The target was the DUF1579 domain-containing protein from Lacipirellula.

Target sequence: MRLYMIALTAFALMGARTLVRAQEMPELPKPQQEHKWLEQLVGDWEAQIEAQMGPGQPPLKAKATQSSTMLGDRWLVATSDGEMMGQPMTSVLTIGFDPAKEKYVGTFIASCGNELWTYEGQVSTDGKKLVLDTEGPNMMAPGSTAKYRETIEVKDKDHYHFTSSIEGPDGKMVQFMTAEYTRKK

Starting minibinder sequence: MFKSKEEYKEYAQYAFFGYLYYQFIPRIKDPEIRKKLKKDARFVVEYFKKNGFLELAEFYEKYLKE

Co-folded model of the target and the binder:
Amino acid sequence: MRLYMIALTAFALMGARTLVRAQEMPELPKPQQEHKWLEQLVGDWEAQIEAQMGPGQPPLKAKATQSSTMLGDRWLVATSDGEMMGQPMTSVLTIGFDPAKEKYVGTFIASCGNELWTYEGQVSTDGKKLVLDTEGPNMMAPGSTAKYRETIEVKDKDHYHFTSSIEGPDGKMVQFMTAEYTRKK
Amino acid sequence: MFKSKEEYKEYAQYAFFGYLYYQFIPRIKDPEIRKKLKKDARFVVEYFKKNGFLELAEFYEKYLKE
Repeated sequence: MRLYMIALTAFALMGARTLVRAQEMPELPKPQQEHKWLEQLVGDWEAQIEAQMGPGQPPLKAKATQSSTMLGDRWLVATSDGEMMGQPMTSVLTIGFDPAKEKYVGTFIASCGNELWTYEGQVSTDGKKLVLDTEGPNMMAPGSTAKYRETIEVKDKDHYHFTSSIEGPDGKMVQFMTAEYTRKK
Repeated sequence: MFKSKEEYKEYAQYAFFGYLYYQFIPRIKDPEIRKKLKKDARFVVEYFKKNGFLELAEFYEKYLKE
């Protein structure tokens, strides 16, 4: 099961040439509300990251910056730069909405790892929180996979709150990291 | 087996740091920085040993051995 993105691009170009002759090529549907919801995350942000280490231990604190833009009015592309444990770390988060699945979809990659994280999710009924689910390496039992949940909660136009959680053995999600994002001026 | 949600949250946080050290240490080319990271990460291995998670402690210790 392999897909080559270059080959898919070549197919699209060949198809576009044929469609031009037809004159009836459909317009791309306009972005819907779910795509527009992502626009509030656009901009430049400072992040204060915190993870609680345990009783009697100081929390791990880190800082990052994030620059987010919309690709084609449909995809949020968020690039983050920070420092973790004295080392530079960069990451790219993408989020879109797939109308056929009626779900938000996304990916995450980071300079510190080889995993391609893929997400599916929904915005909460009150419209304030995007909840993204994924599976990946189980950090509590290496060699197996675990379910993870990421949340992005919009507090106002200049603040959003991020959490990351892992599914525990009882099936309940356990939060292990938070970040506060403040819009840069 | 965890006795409380708070105990499981603590474990998950330490597992998260173990995972980060696992990702970072092999990518560090500077031997002095790598040595410092290995030293800083000892608390994760010691936490797992103290609390009886010996397989997990052994897994992460491979990257901290000097």

All structures and binding outcomes here were computed, and none was measured.

## Design 1

When the binder changes tyrosine 11 to threonine and alanine 12 to valine were modeled, the complex was greatly stabilized. In helix 1, Ala12 had only grazed the target, whereas Val12 packed against target Met140, Ile166, Val174 and Phe176. Thr11 still touched Met140 but lacked the tyrosine's hydrogen bond to its backbone. Better filling of a hydrophobic patch probably outweighed that loss, though neither change was tested alone. This design became the baseline.

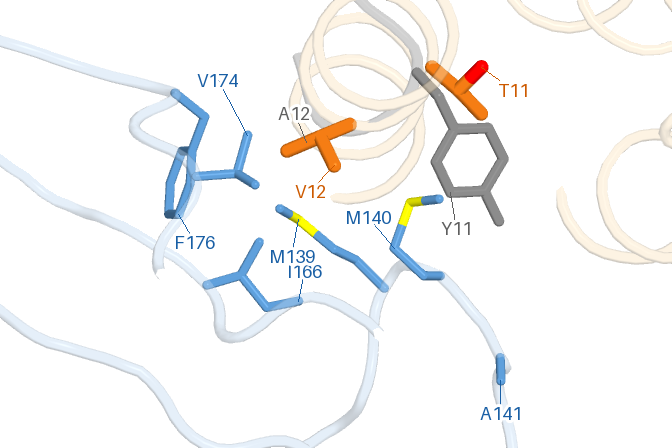
Alanine 12 to valine and tyrosine 11 to threonine, old side chains gray and new orange, with target Met140, Ile166, Val174 and Phe176 in blue. In every panel, a dashed line is a polar contact in that particular model; the text follows the consensus of the predictions, so the two can differ.

## Design 2

Per the predictions, tyrosine 14 to leucine with tyrosine 21 to lysine appeared to compromise binding severely. Along helix 1, position 14 shifted from target Met53 to Gly54 and Pro55, and binder Phe17 lost target Ala51 and Leu60. Lys21 still met target Met85, where a charge may have suited the nonpolar surface poorly. The baseline stood.

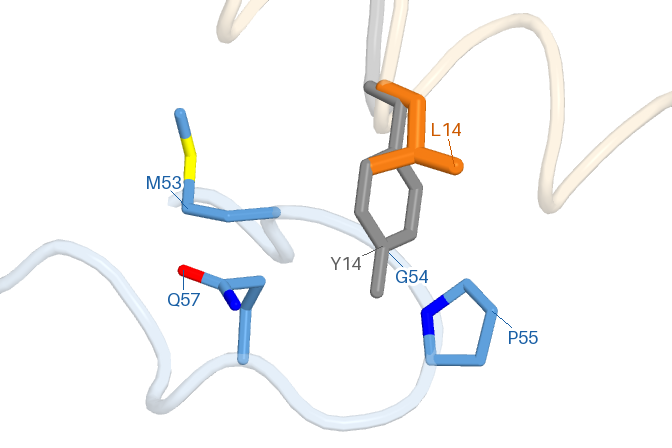
Tyrosine 14 to leucine, beside target Met53, Gly54 and Pro55.

## Design 3

Phenylalanine 16 to valine and tyrosine 60 to methionine: predicted binding deteriorated sharply versus the baseline. No reliable pose emerged, so the new contacts were unknown. Binder Phe16 had rested against target Ala51, Met139, Phe176 and Met177, a spread valine was probably too short to cover. In helix 3, methionine could not donate Tyr60's hydrogen bond to the target Met139 backbone. Both changes were dropped.

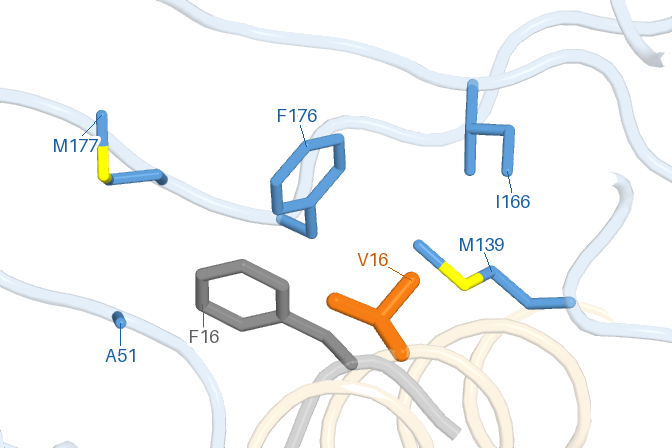
Phenylalanine 16 to valine, among target Ala51, Met139, Phe176 and Met177.

## Design 4

When tyrosine 8 to phenylalanine, threonine 11 to alanine, glycine 18 to alanine and tyrosine 21 to phenylalanine were modeled, the complex was essentially unaffected. Binder Phe8 kept target Met140, Gly168, Pro169 and Val174, and Phe21 kept target Met85, suggesting that neither hydroxyl mattered much here. Ala11 only skimmed target Met140, and position 18 had no lasting target contact either way. The baseline stayed.

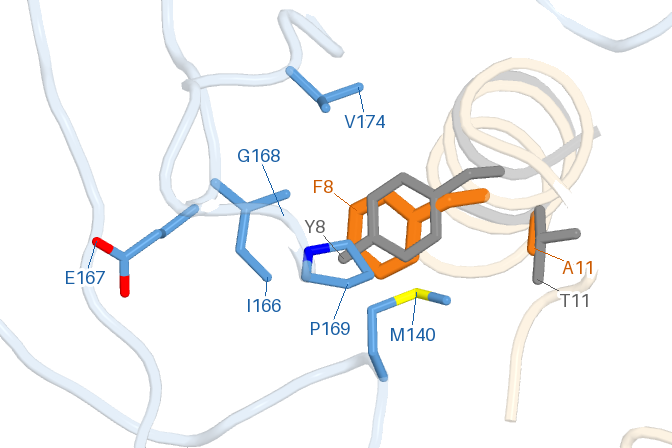
Tyrosine 8 to phenylalanine and threonine 11 to alanine, near target Met140, Pro169 and Val174.

## Design 5

In the calculations, glutamine 13 to proline with glutamine 23 to lysine appeared to boost binding. In helix 1, Pro13 kept target Gln52 and added Met53. Binder Gln23 had hardly reached the target, while Lys23 formed a salt bridge with target Glu115. Another bridge appeared between binder Lys5 and target Asp170. Either the extra packing or the charge pairing could have helped, and both changes entered the baseline.

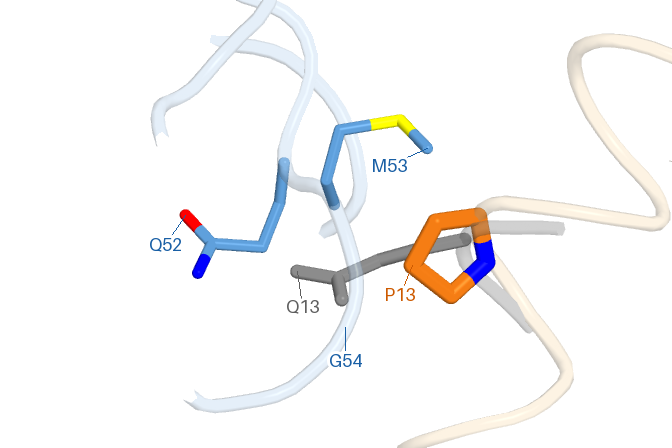
Glutamine 13 to proline, beside target Gln52, Met53 and Gly54.

## Design 6

Tyrosine 21 to isoleucine and arginine 27 to glutamine: predicted binding held steady. Binder Ile21 met target Met85 as the ring had, so an aliphatic group seemed sufficient. At the end of helix 1, Gln27 retained target Cys112 but gave up arginine's hydrogen bond to the target Ser111 backbone, apparently at little cost. Neither change was kept.

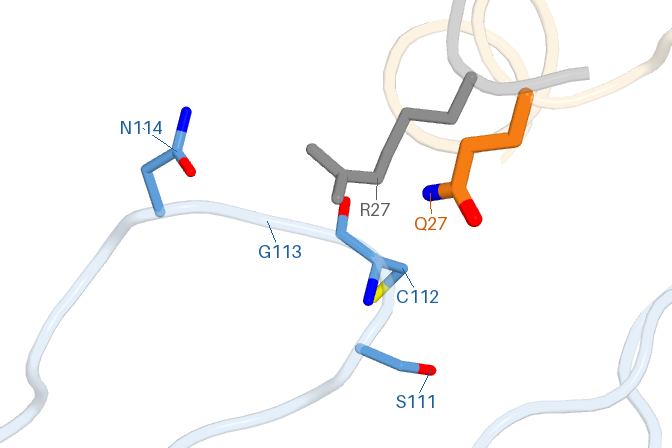
Arginine 27 to glutamine, near target Ser111 and Cys112.

## Design 7

When leucine 56 to tryptophan and phenylalanine 59 to leucine were modeled, the complex was strongly destabilized. In helix 3, Trp56 added target Ala141 to its contacts with Met140 and Pro142, and Leu59 stayed on Pro142. However, binder Tyr60 lost both Pro142 and its hydrogen bond to target Met139. The bulky indole may have displaced the helix from this target loop. The baseline was retained.

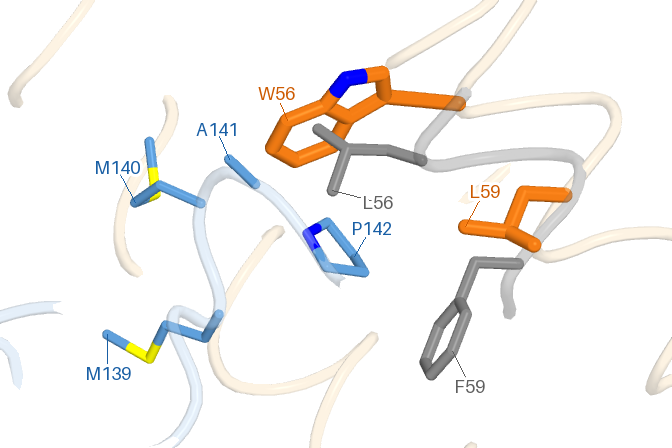
Leucine 56 to tryptophan and phenylalanine 59 to leucine, along target Met139 to Pro142.

## Design 8

Per the predictions, threonine 11 to leucine with phenylalanine 16 to glutamate appeared to weaken binding greatly. The binder could not be placed with confidence. Glutamate would have put a charge where Phe16 had met nonpolar target Ala51, Met139 and Phe176, a likely penalty, though the effect of binder Leu11 could not be separated. Both were discarded.

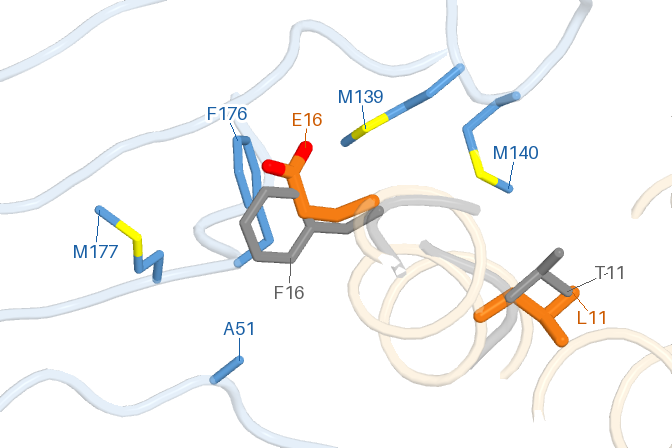
Phenylalanine 16 to glutamate and threonine 11 to leucine, near target Met139, Met140 and Phe176.

## Design 9

Phenylalanine 16 to leucine and leucine 56 to isoleucine: computed binding fell far below the baseline. Binder Leu16 held target Met139 and Phe176 but missed Ala51, while Ile56 barely reached target Met140 and Pro142. Binder Leu20 also lost target Met84. Both changes preserved hydrophobicity, so size and shape seemed to matter too. Neither went forward.

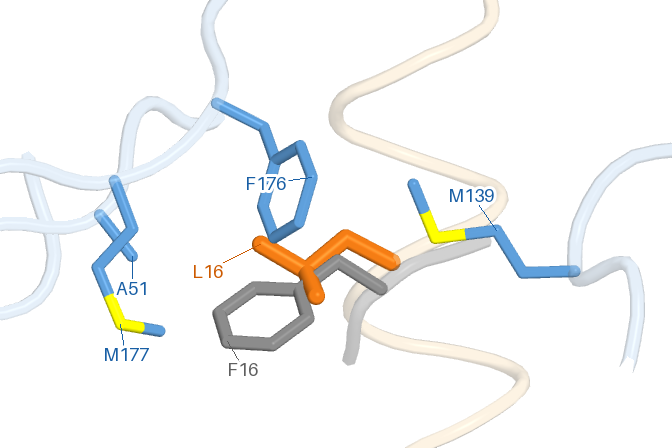
Phenylalanine 16 to leucine, among target Ala51, Met139 and Phe176.

## Design 10

When tyrosine 8 to phenylalanine, phenylalanine 24 to leucine, phenylalanine 53 to histidine and phenylalanine 59 to tyrosine were modeled, the complex was stabilized. Binder Phe8 gained target Ile166, while Leu24 kept target Met84, Met85 and Gln87 but released Cys112. Tyr59 remained on target Pro142, and His53, in a binder loop, made no persistent target contact. The gain came despite losing binder Lys5's salt bridge, and the contacts singled out no cause. All four changes joined the baseline.

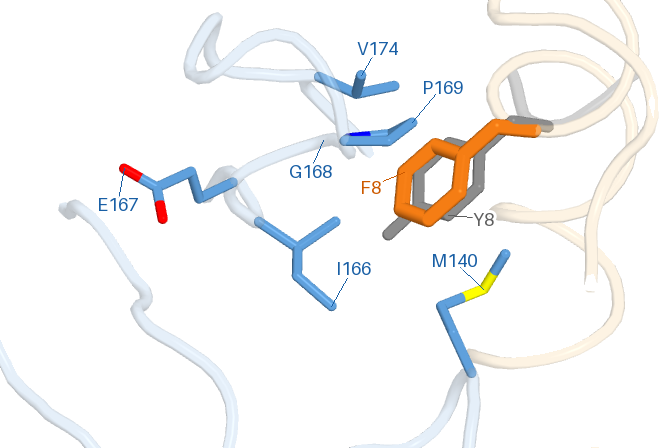
Tyrosine 8 to phenylalanine, near target Met140, Ile166, Pro169 and Val174.

## Design 11

In the calculations, tyrosine 21 to phenylalanine with leucine 24 to phenylalanine appeared to compromise binding. Binder Phe21 stayed on target Met85, but the restored ring at 24 traded Met85 for target Met89 and Cys112. Since Phe21 had been tolerated in design 4, leucine plausibly fitted position 24 better, although the hydroxyl at 21 might have mattered more in this baseline. Neither change was adopted.

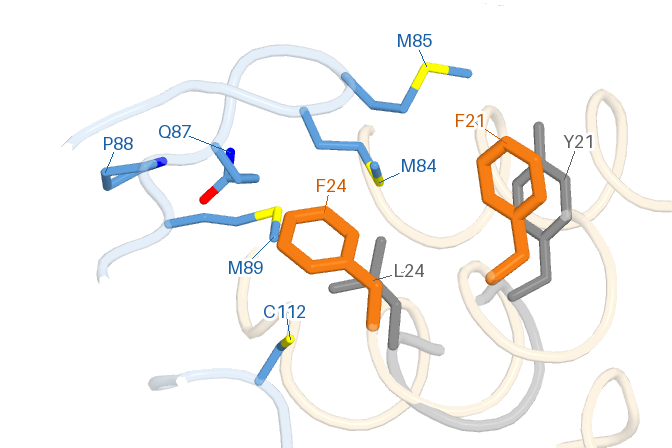
Leucine 24 to phenylalanine and tyrosine 21 to phenylalanine, near target Met84, Met85, Gln87 and Met89.

## Design 12

Threonine 11 to lysine, valine 12 to serine, arginine 27 to alanine and leucine 56 to tryptophan: predicted binding deteriorated greatly. Without a trustworthy pose, the causes were uncertain. Polar serine probably suited Val12's hydrophobic site on target Ile166, Val174 and Phe176 poorly, and binder Trp56 had already accompanied a large decline. The baseline stood.

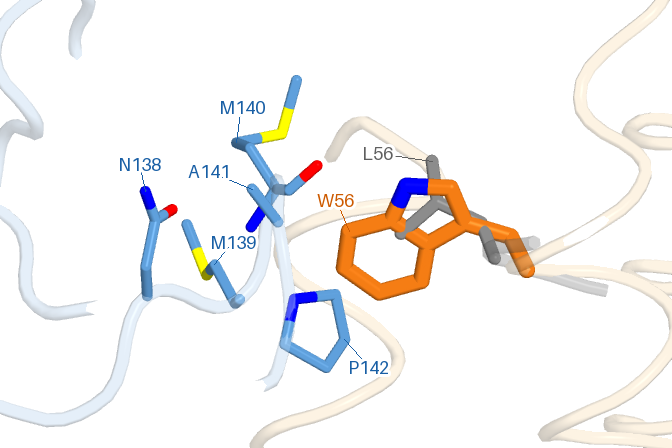
Leucine 56 to tryptophan, overlaid on the baseline pose beside target Met140, Ala141 and Pro142.

## Design 13

When leucine 20 to isoleucine, lysine 23 to phenylalanine, leucine 56 to phenylalanine and tyrosine 60 to arginine were modeled, the complex was heavily destabilized. In helix 1, Ile20 lost target Met85 and Phe23 could not pair with target Glu115. In helix 3, Phe56 added target Ala141, while Arg60 preserved the hydrogen bond to target Met139 but lost Pro142. Poorer packing in both helices may have added up. All four were dropped.

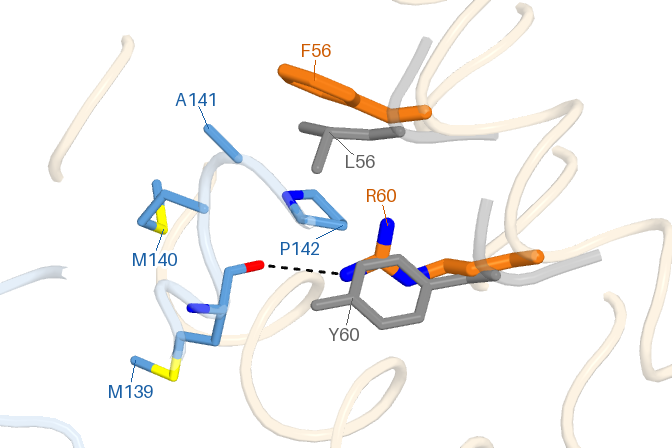
Leucine 56 to phenylalanine and tyrosine 60 to arginine, along target Met139 to Pro142.

## Design 14

Per the predictions, threonine 11 to serine, tyrosine 21 to phenylalanine, lysine 23 to alanine and leucine 56 to methionine appeared to weaken binding. Binder Phe21 and Met56 kept their predecessors' partners. Ser11, a methyl group smaller, only brushed target Met140, which binder Ala15 also lost, and Ala23 forfeited the bridge to target Glu115. Thinner coverage of Met140 was one possible cause. The baseline stayed.

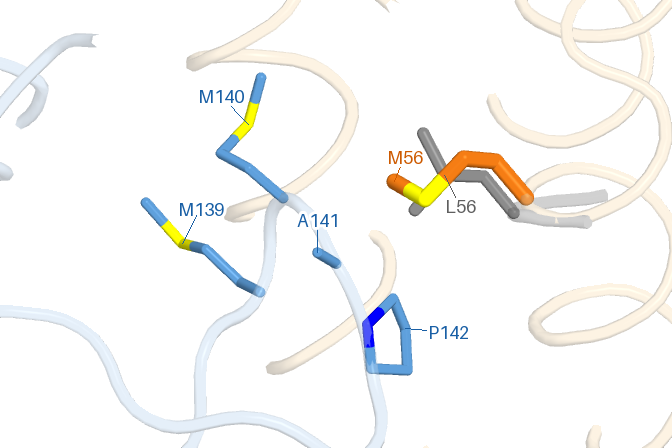
Leucine 56 to methionine, beside target Met140 and Pro142.

## Design 15

Tyrosine 21 to phenylalanine and arginine 27 to isoleucine: computed binding declined versus the baseline. Binder Ile27 touched target Cys112 without arginine's backbone hydrogen bond, and Phe21 now scarcely met target Met85. Because position 27 had given up a hydrogen bond harmlessly in design 6, looser packing at 21 or isoleucine's branched shape seemed likelier explanations. Neither change was kept.

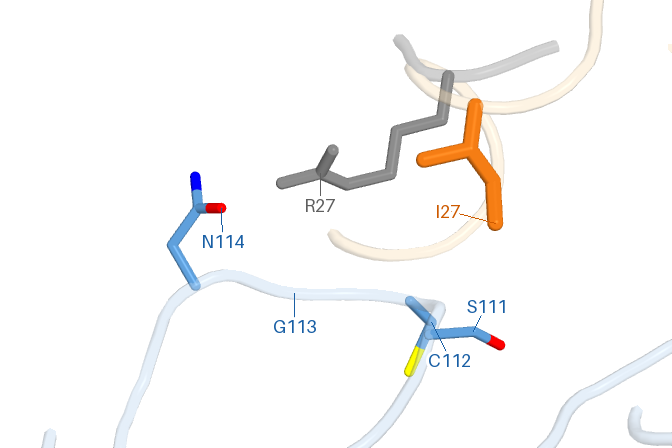
Arginine 27 to isoleucine, near target Cys112 and Gly113.

## Design 16

When phenylalanine 16 to asparagine, lysine 23 to glutamine, tyrosine 59 to leucine and tyrosine 60 to phenylalanine were modeled, the complex was greatly destabilized. Small, polar Asn16 lost target Ala51 and Met177, and Gln23 lost the salt bridge. Leu59 stayed on target Pro142, but Phe60, lacking the hydroxyl, had no stable target contact. The losses at binder positions 16 and 60 probably weighed most. The baseline was retained.

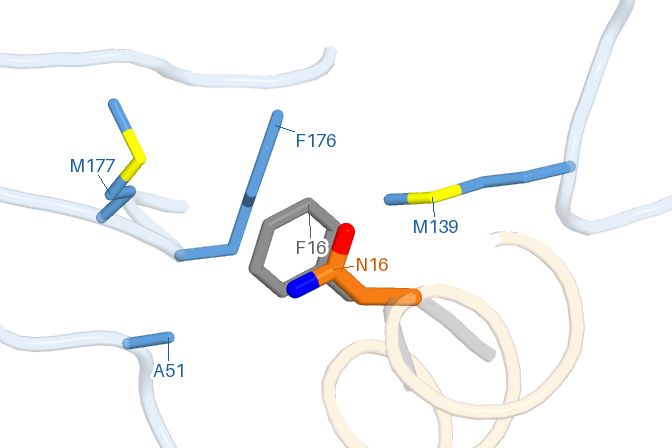
Phenylalanine 16 to asparagine, among target Ala51, Met139, Phe176 and Met177.

## Design 17

In the calculations, lysine 23 to leucine with arginine 27 to phenylalanine appeared neutral. The salt bridge to target Glu115 and the hydrogen bond to target Cys112 both disappeared, while binder Phe27 lay against target Cys112 and Gly113. Either those polar contacts contributed little or the ring's packing compensated. The changes were not carried forward.

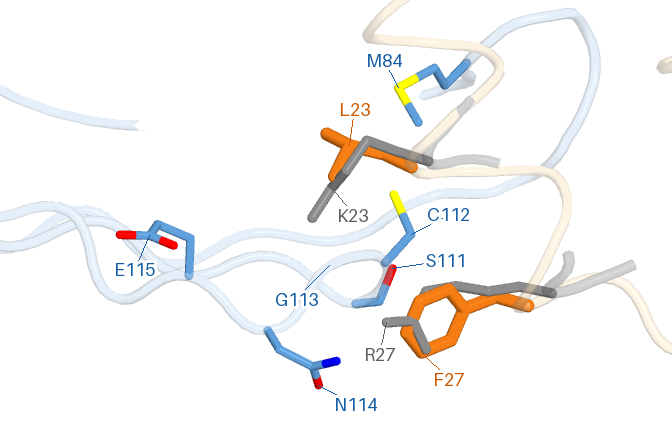
Arginine 27 to phenylalanine and lysine 23 to leucine, near target Cys112, Gly113 and Glu115.

## Design 18

Lysine 5 to arginine, phenylalanine 8 to leucine, lysine 9 to tyrosine and valine 12 to isoleucine: predicted binding dropped steeply. Early in helix 1, Arg5 gained a salt bridge with target Asp170, and Tyr9 and Ile12 kept the existing contacts. Leu8, however, retained only target Pro169, losing Met140, Ile166, Gly168 and Val174. Removing that ring was the likeliest cause, though crowding by binder Ile12 remained possible. All four were discarded.

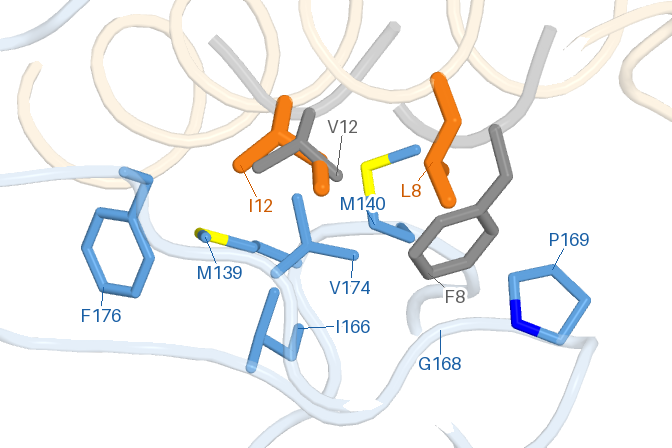
Valine 12 to isoleucine and phenylalanine 8 to leucine, near target Met140, Ile166, Pro169 and Val174.

## The final design

Design 10 was the best overall, combining its own changes with those of designs 1 and 5. It was predicted to bind far better than the starting design, with a confidently modeled interface.

Final sequence: MFKSKEEFKETVPYAFFGYLYYKLIPRIKDPEIRKKLKKDARFVVEYFKKNGHLELAEYYEKYLKE

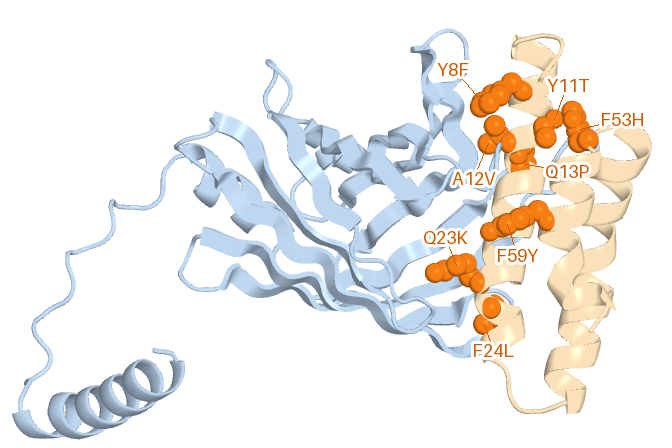
The final complex, with the target pale blue, the binder pale orange and side chains that differ from the start as orange spheres.

## What the predictions favored

The predictions favored a closely fitted hydrophobic face on helix 1 against this methionine-rich target. An aromatic ring at binder position 8 and valine at 12 covered target Met140, Ile166 and Val174, with Thr11 also on Met140. Binder Phe16 spanned target Ala51, Met139, Phe176 and Met177. Pro13 and Phe17 met target Met53, while Leu20, Tyr21 and Leu24 gathered around target Met85.

On helix 3, the favored arrangement was leucine at 56 against target Met140 and Pro142, an aromatic residue at 59, and tyrosine at 60, which both packed on Pro142 and hydrogen bonded to the target Met139 backbone. The polar contacts of binder Lys23 and Arg27 appeared more replaceable.

The predictions argued against smaller or polar residues at binder position 16, leucine at 8, serine at 12, bulkier or differently branched residues at 56, and replacing Tyr60. Each was tested alongside other changes, so these preferences remained inferences, best supported at positions 16, 56 and 60, where every design with a replacement fared worse.